Redesigning a minibinder for the Streptomyces mini-circle protein

The target is the mini-circle protein from Streptomyces, or possibly one domain of it. Its binding site combines helices rich in histidines and charged residues with loops bearing aromatic and other hydrophobic side chains.

Target sequence: MVTSPENRGSRLSGERGELLHALAEQRELLLIPVRGITDAQAAQRTTVSELTLGGIVKHLARGERVWAQIMLKGDGELPDGMLDLEQYRMTDGDTLAGLLEEYAAGARATEEAVAALPGLDRSVPLPRTPWSPPETVHWSARRILLHLIRETAQHAGHADIVREALDGANSTAQR

The starting minibinder, 74 residues long: GAIELVVEFFRFLRDNPGMTNAEMKEALEEVKAELREVAASGEEGITEEELEELLKLAEVIVAAFLYRHPFLEF

Backbone model:
Amino acid sequence: MVTSPENRGSRLSGERGELLHALAEQRELLLIPVRGITDAQAAQRTTVSELTLGGIVKHLARGERVWAQIMLKGDGELPDGMLDLEQYRMTDGDTLAGLLEEYAAGARATEEAVAALPGLDRSVPLPRTPWSPPETVHWSARRILLHLIRETAQHAGHADIVREALDGANSTAQR
Amino acid sequence: GAIELVVEFFRFLRDNPGMTNAEMKEALEEVKAELREVAASGEEGITEEELEELLKLAEVIVAAFLYRHPFLEF
């Protein structure tokens, strides 16, 4: 759990602490709608969308690792797996428990990366694709953290609706 | 060339936000068919491996939209 005693992402103070704490709060909100479901339920489409609960966890876990690598290496290289099609859905070999472990490991990688930086103003080049704009985009570590918060919060909201459609569970109610 | 088809496909999807998921999947099959025709023509000398990568890139673009992944914005 990203906010459990063994996974406390906001031990830093100041701006880093505030942003890591905000991200950790979004991770907590994302984990509520996946509580207590089976692997089959995690892989199930429950709405007209392609999103599944397990796919959301898998994607966010990948995003944590990938963006931590972008932030730390600063070399503009495309991290392994960033463009993998399999990152969006559970495939053979995946279990929800395993994906949750990957998510926790990604969260720790993010926190360790932020702690290792000289500051949040450190700017790095983003990876390029064929459809990237002509000039390489650069983001500060601050902007990368804001991106992770945005992705996590947005997908937590998606997960709430996907879970509600699965079995009627209301993620807003505490569990 | 062939990579331009993939770039144009990205721009087409980005510039048409009213497309449904079904329409995006149809457009994906159309661009894949175009990529295969270019490869089969032999005019660009595209290897089978290069064709596979181009087809994968087209699929990555559509997947980002279908799974609400904002990475493609940059």
């Amino acid at each position: 759990m990203v906010t459990s005693p063994e996974n406390r992402g906001s031990r830093l103070s100041g701006e880093r602490g505030e942003l890591l704490h905000a991200l950790a709060e979004q991770r907590e909100l994302l984990l509520i709608p996946v509580r207590g479901i089976t692997d089959a339920q995690a892989a199930q489409r429950t709405t007209v969308s392609e999103l599944t609960l397990g796919g959301i966890v898998k994607h966010l876990a990948r995003g944590e690792r990938v963006w931590a690598q972008i932030m730390l290496k600063g070399d503009g290289e495309l991290p392994d797996g960033m463009l993998d099609l399999e990152q969006y859905r559970m495939t053979d070999g995946d279990t929800l428990a395993g994906l949750l472990e990957e998510y926790a490991a990604g969260a720790r990688a993010t926190e360790e990366a932020v702690a290792a930086l000289p500051g949040l103003d450190r700017s790095v080049p983003l990876p390029r694709t064929p459809w990237s704009p002509p000039e390489t985009v650069h983001w500060s570590a601050r902007r990368i953290l804001l991106h992770l918060i945005r992705e996590t919060a947005q997908h937590a909201g998606h997960a709430d609706i996907v879970r509600e459609a699965l079995d009627g569970a209301n993620s807003t109610a505490q569990r | 060339g062939a990579i331009e088809l993939v770039v144009e496909f990205f721009r087409f999807l980005r510039d048409n936000p009213g497309m449904t998921n079904a329409e995006m999947k149809e457009a994906l099959e159309e661009v894949k068919a175009e990529l295969r025709e270019v490869a089969a023509s032999g005019e660009e000398g595209i290897t089978e491996e290069e064709l596979e990568e181009l087809l994968k890139l087209a699929e990555v673009i559509v997947a980002a939209f279908l799974y609400r992944h904002p990475f493609l914005e940059f």

All structures and binding outcomes here are computational estimates, and none has been measured. Each variant is made from, and compared with, the best design so far, called the parent sequence.

1. Does changing the binder's Glu59 to Arg, Ile61 to Met and Glu73 to Lys weaken binding? Yes, predicted binding falls sharply. Arg59 and Met61 keep the old contacts with target Leu85 and Trp131, but position 73, in the binder's tail, loses its salt bridge to target Arg150. A positive charge near that arginine may be part of the cost.

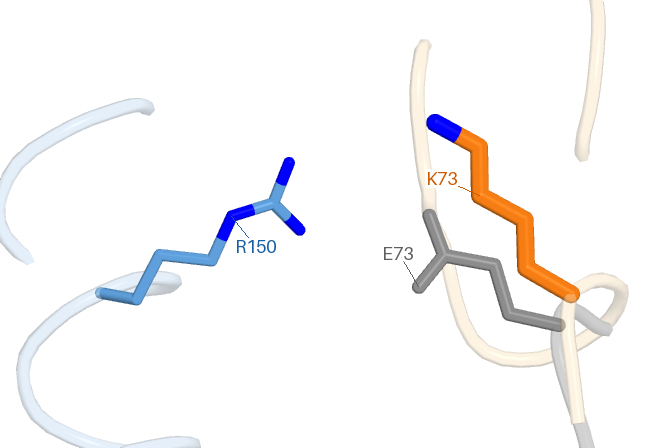
Glu73 to Lys beside target Arg150, with the old side chain gray, the new one orange and the target's residues blue. Throughout, dashed lines are the polar contacts of just the one model drawn; the text goes by what most predictions agree on, which may be fewer bonds.

2. With Val60 to Pro, Ala63 to Leu and His69 to Val, is binding less or more avid? Far less avid, in the prediction. Leu63 adds contact with target Leu85, but Pro60 loses target Leu83, and Val69 cannot keep histidine's hydrogen bond to target Tyr88. Proline probably also strains the binder's third helix.

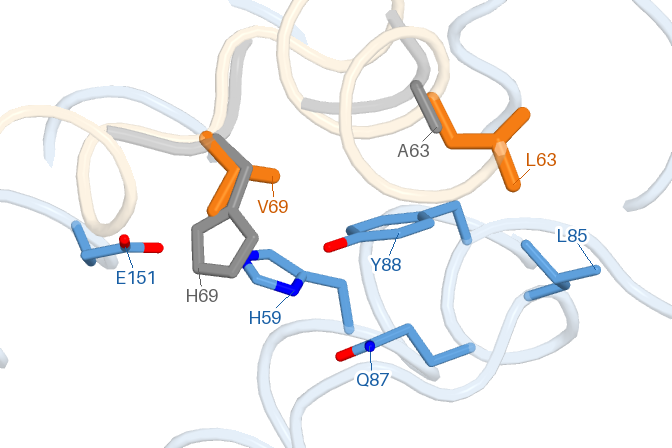
His69 to Val and Ala63 to Leu, with target His59, Leu85 and Tyr88.

3. What is the verdict on Ala63 to Val and Ala64 to Val? Detrimental to predicted binding. Ala63 rests against target Tyr88, whereas Val63 only grazes it and Val64 has no lasting contact. Hydrogen bonds to target Tyr88 and Ser132 also disappear, suggesting that the branched side chains shift how the third helix sits.

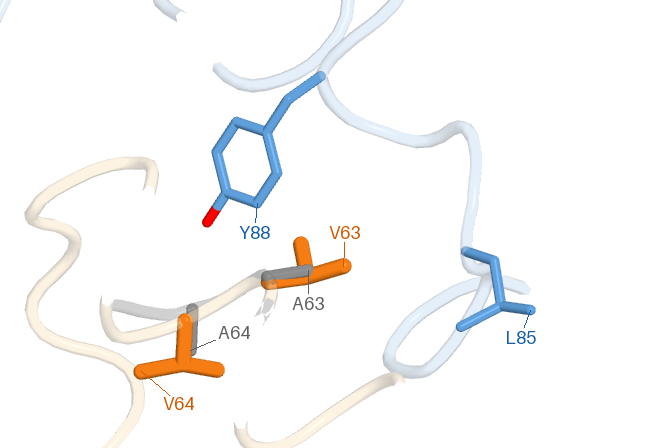
Ala63 to Val and Ala64 to Val, with target Leu85 and Tyr88.

4. Does the variant with Tyr67 to Lys and Glu73 to Asp gain or lose affinity? It loses much of its predicted affinity. The parent's Tyr67 lies against target Glu50, Leu51 and Tyr88, so removing the ring plausibly costs packing. The variant cannot be placed reliably, leaving its contacts unknown.

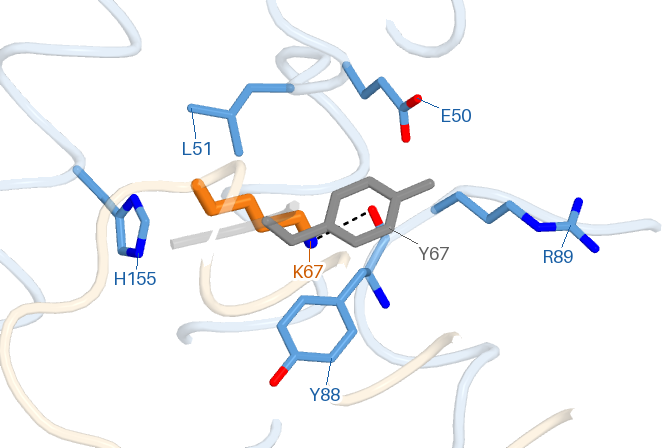
Tyr67 to Lys, with target Glu50, Leu51 and Tyr88.

5. Do Leu28 to Ala, Glu73 to Phe and Phe74 to Leu weaken binding? No, predicted binding looks unaffected, and the parent sequence stays. Position 28 has no stable target contact either way. The tail gives up its salt bridge to target Arg150 and Phe74's packing against target Trp67, Leu126 and Trp139. The contacts do not explain this tolerance.

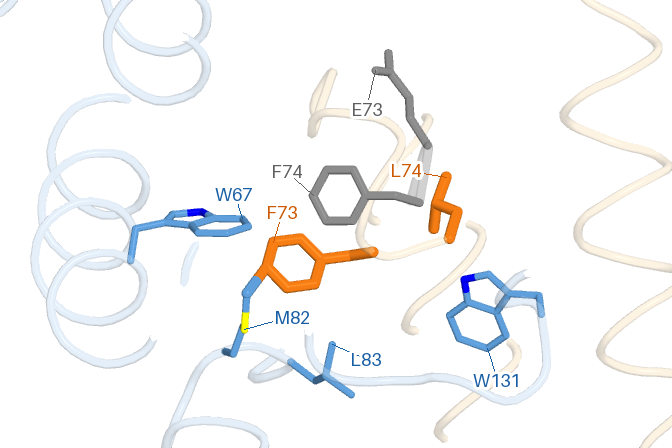
Phe74 to Leu and Glu73 to Phe near target Trp67 and Trp131, with the old binder overlaid on the new pose.

6. Is binding less or more avid with Phe10 to Arg, His69 to Asp and Pro70 to Glu? More avid, as modelled, and all three replacements enter the parent sequence. Arg10 keeps the contact with target Trp131. Asp69 hydrogen-bonds to target His59 as well as Tyr88, while Glu70 takes over from binder Glu73 in pairing with target Arg150. These polar links seem to outweigh having both acids near target Glu151.

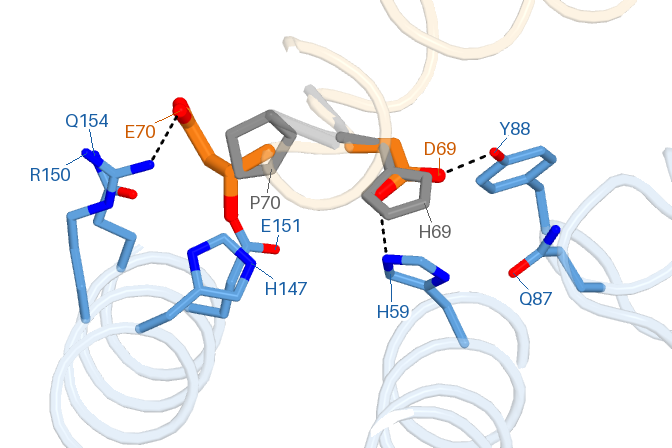
His69 to Asp and Pro70 to Glu, with target His59, Tyr88, Arg150 and Glu151.

7. The verdict on Tyr67 to Ile and Arg68 to Gln? Detrimental to computed binding. Ile67 retains target Leu51 and Tyr88 but loses Glu50. Arg68 lies against target Leu51 and His158 and makes a backbone hydrogen bond to His155, whereas Gln68 merely brushes the surface. The shorter side chains may lack the necessary reach.

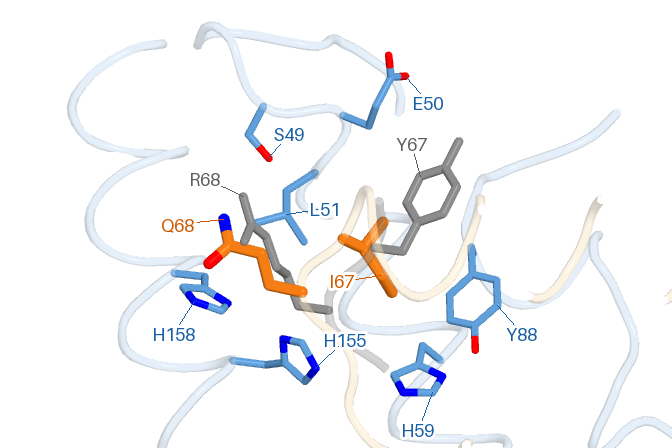
Tyr67 to Ile and Arg68 to Gln, with target Glu50, Leu51, His155 and His158.

8. Is affinity gained or lost with Arg68 to Thr and Asp69 to Gln? It is predicted to be lost. Of arginine's target partners, Thr68 keeps only His158. Gln69 still hydrogen-bonds to target His59 but releases Tyr88. New links from binder Glu70 to target Arg143 and His147 apparently fail to compensate.

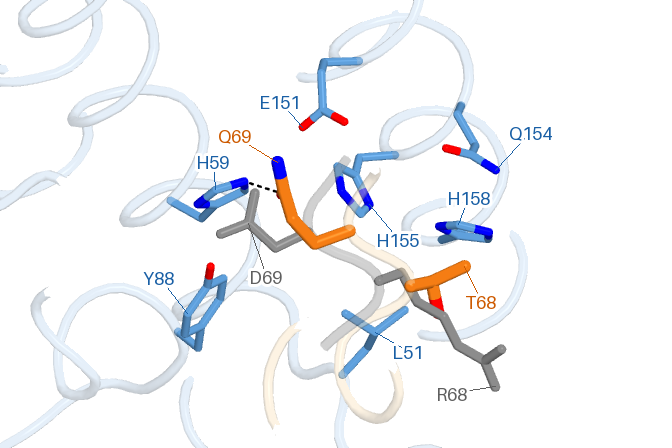
Asp69 to Gln and Arg68 to Thr, with target His59, Tyr88 and His158.

9. Do Lys25 to Met and Tyr67 to His weaken binding? Yes, in the prediction they do. Met25, in the second helix, cannot form lysine's salt bridge to target Glu50, and the smaller ring of His67 loses target Leu51. Either loss could loosen the hold on this target loop.

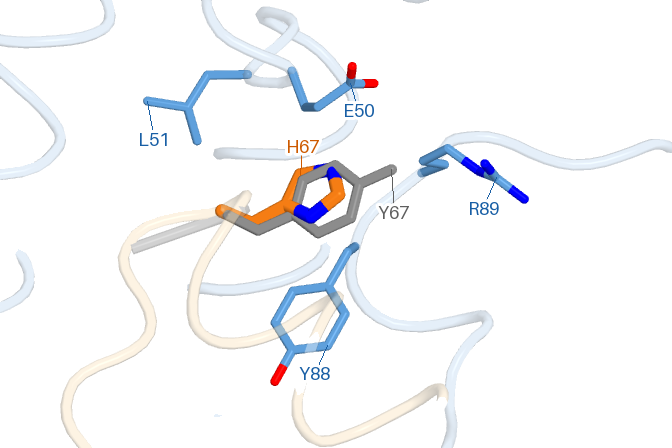
Tyr67 to His, with target Glu50, Leu51 and Tyr88.

10. With Lys56 to His and Glu59 to Asp, does the variant bind less or more avidly? More avidly, as computed, and both replacements are carried forward. Position 56 trades a salt bridge with target Asp84 for a hydrogen bond to the backbone of Leu83 and packing against Leu85. Binder Asp59 keeps its Leu85 contact. The shorter pair may seat the third helix more snugly on this loop.

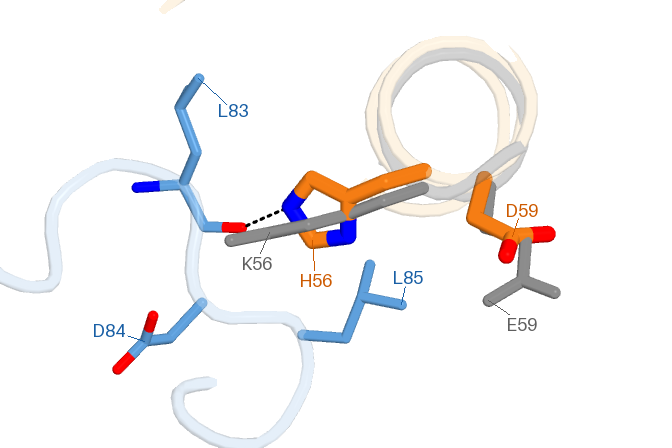
Lys56 to His and Glu59 to Asp, with target Leu83, Asp84 and Leu85.

11. What is the verdict on Leu57 to Ser, Val60 to Met and Tyr67 to Lys? Strongly detrimental to predicted binding, with no dependable bound arrangement. In the parent, Leu57 meets target Pro130 and Trp131, Val60 meets target Leu83, and Tyr67 spans target Leu51 and Tyr88. Lost hydrophobic packing is a plausible cause.

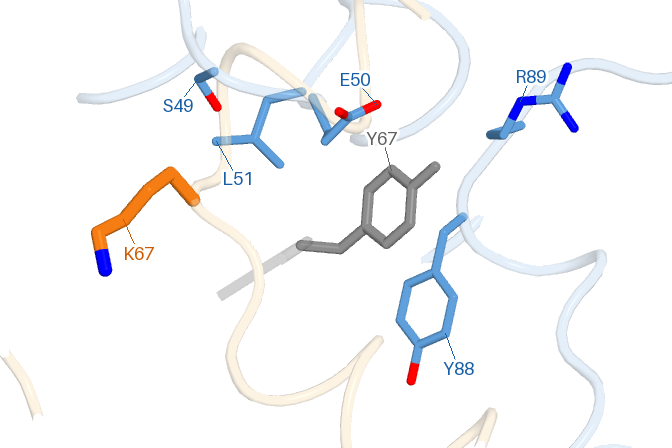
Tyr67 to Lys near target Glu50, Leu51 and Tyr88, with the variant overlaid on the earlier design's pose.

12. Do Ile61 to Thr and Phe71 to Glu bring a gain or loss of affinity? A predicted loss. Thr61 only skims target Trp131, where isoleucine packed. Phe71 occupies a pocket whose target residues include Trp67, His147, Leu148 and Glu151, while Glu71 holds only Trp67, adding a hydrogen bond. Placing another acid near target Glu151 may be costly.

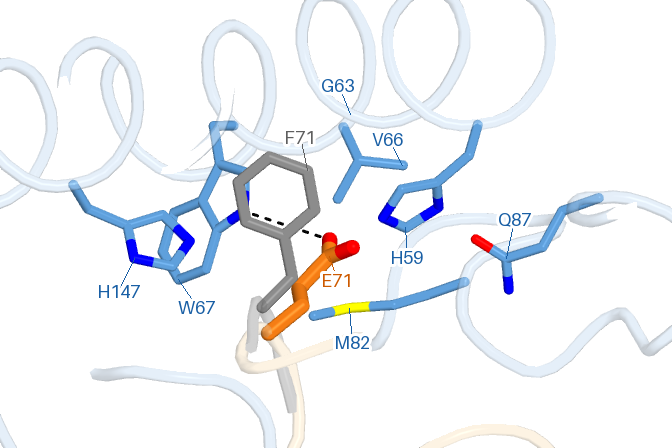
Phe71 to Glu, with target His59, Trp67 and His147.

13. Do His56 to Leu, Glu70 to Met and Glu73 to Ala weaken binding? Yes, modelled binding weakens. Leu56 loses the hydrogen bond to target Leu83, and Met70 loses the salt bridge to target Arg150. Position 73 has no stable contact before or after, so those lost polar links are the likelier explanation.

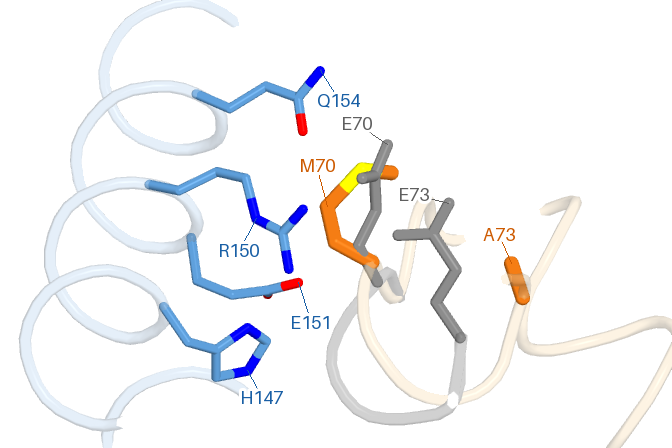
Glu70 to Met and Glu73 to Ala, with target Arg150, Glu151 and Gln154.

14. Is binding less or more avid with Tyr67 to Asn and Asp69 to Glu? Less avid, by prediction. Asn67 keeps target Leu51 and Tyr88 but loses Glu50 and Arg89. The longer Glu69 retains the hydrogen bond to target His59 while exchanging the one to Tyr88 for His155. Side-chain length may matter here alongside charge.

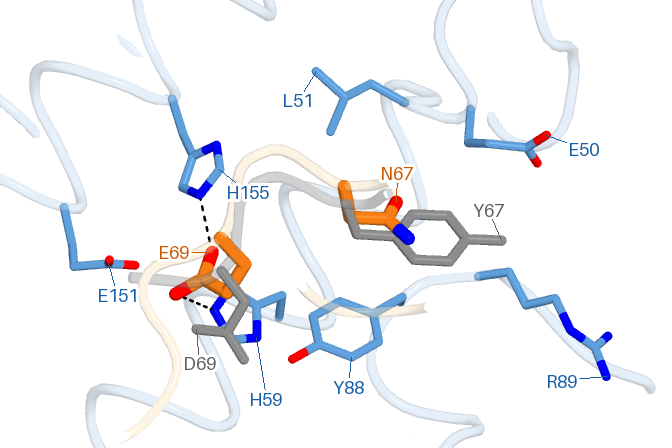
Asp69 to Glu and Tyr67 to Asn, with target Glu50, His59, Tyr88 and His155.

15. The verdict on Leu54 to Tyr and Phe71 to Ser? Beneficial to predicted binding, so both join the parent sequence. Position 54 makes no lasting target contact either way. Ser71 replaces broad packing with a hydrogen bond to target His147, while binder Leu72 and Phe74 gain backbone hydrogen bonds to target Trp131 and Ser132. A small, uncharged residue may let the tail settle, though Tyr54 could contribute indirectly.

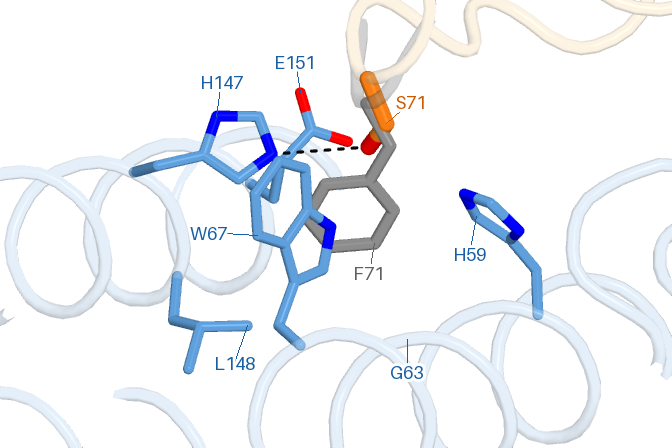
Phe71 to Ser, with target Trp67, His147 and Glu151.

16. Does the variant with Lys25 to Tyr and His56 to Val gain or lose affinity? It loses heavily in predicted affinity. Tyr25 only grazes target Glu50, lysine's salt-bridge partner, and Val56 gives up target Leu83 and Leu85. Binder Ser71 also loses its hydrogen bond. Loosening separate attachment points together probably accounts for the drop.

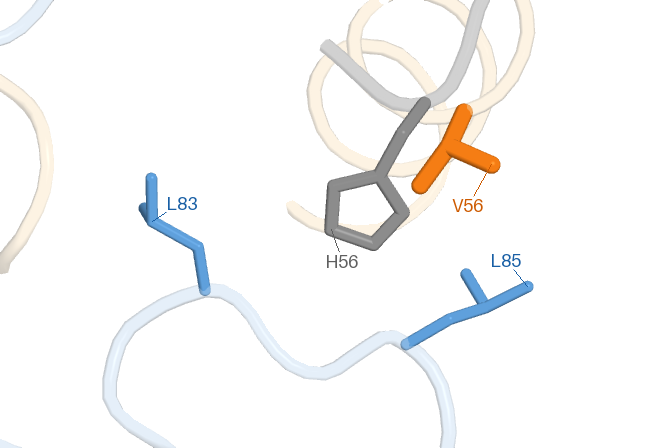
His56 to Val, with target Leu83 and Leu85.

17. Do Leu57 to Ile and Asp69 to Arg weaken binding? Yes, computed binding is far weaker. Ile57 preserves the contacts with target Pro130 and Trp131. Arg69 hydrogen-bonds to target Tyr88 and the Met82 backbone, but no longer to His59. Its bulk and reversed charge may disturb the tail, where Ser71 loses target His147 and Leu72 loses target Met82 and Leu83.

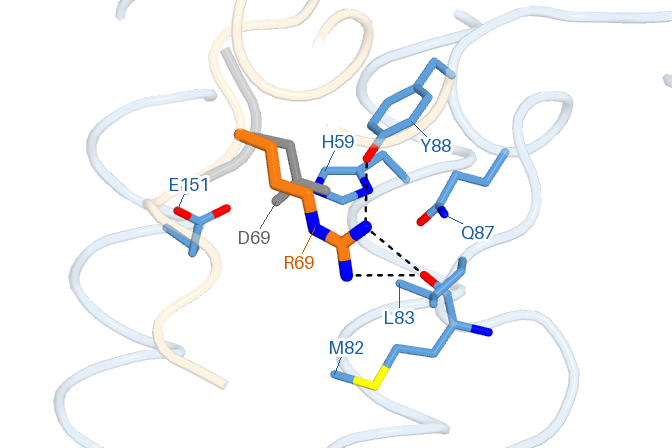
Asp69 to Arg, with target His59, Met82 and Tyr88.

18. With Tyr67 to Arg and Leu72 to Ala, is binding less or more avid? Much less avid, as modelled. Arg67 keeps tyrosine's partners and adds a backbone hydrogen bond to target Ser49. Ala72, however, meets target Tyr88 instead of Met82 and Leu83, and hydrogen bonds to target His147 and Ser132 vanish, suggesting a poorly seated tail.

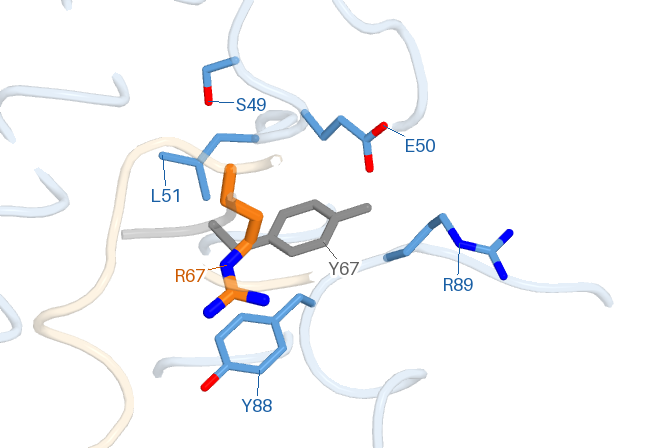
Tyr67 to Arg, with target Ser49, Glu50, Leu51 and Tyr88.

The best design overall is variant 15, predicted to bind far better than the starting minibinder. It carries Phe10 to Arg, Leu54 to Tyr, Lys56 to His, Glu59 to Asp, His69 to Asp, Pro70 to Glu and Phe71 to Ser.

Final sequence: GAIELVVEFRRFLRDNPGMTNAEMKEALEEVKAELREVAASGEEGITEEELEEYLHLADVIVAAFLYRDESLEF

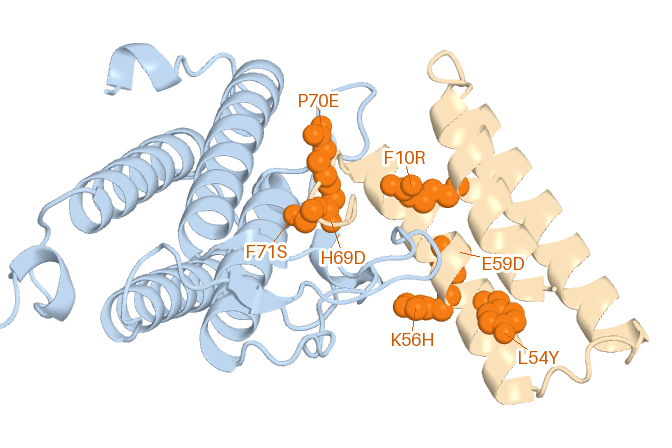
The final complex, with the target pale blue, the binder pale orange and side chains that differ from the start as orange spheres.

What does this target want from a binder? Since the replacements come in groups, preferences at single positions are inferences. The predictions favor hydrophobic cover for the target's loops: binder Ile3, Val7, Leu57 and Ile61 over target Pro130 and Trp131, and binder Val60 and Leu72 along target Met82, Leu83 and Leu85. They also favor a small Ala63 and a broad Tyr67 ring against target Tyr88.

Around that packing, they favor well-matched polar groups. Binder Lys25 pairs with target Glu50, His56 bonds to the target's Leu83 backbone, and the long Arg68 reaches target Leu51 and His158. A short acid at 69 links target His59 and Tyr88, an acid at 70 meets target Arg150, and a small hydroxyl-bearing residue at 71 suits target His147.

The predictions disfavor variants with proline in the third helix, extra bulk at 63, a replacement for Tyr67, aliphatic residues at 56, a positive charge at 69 or 73, an acid at 71, or alanine at 72.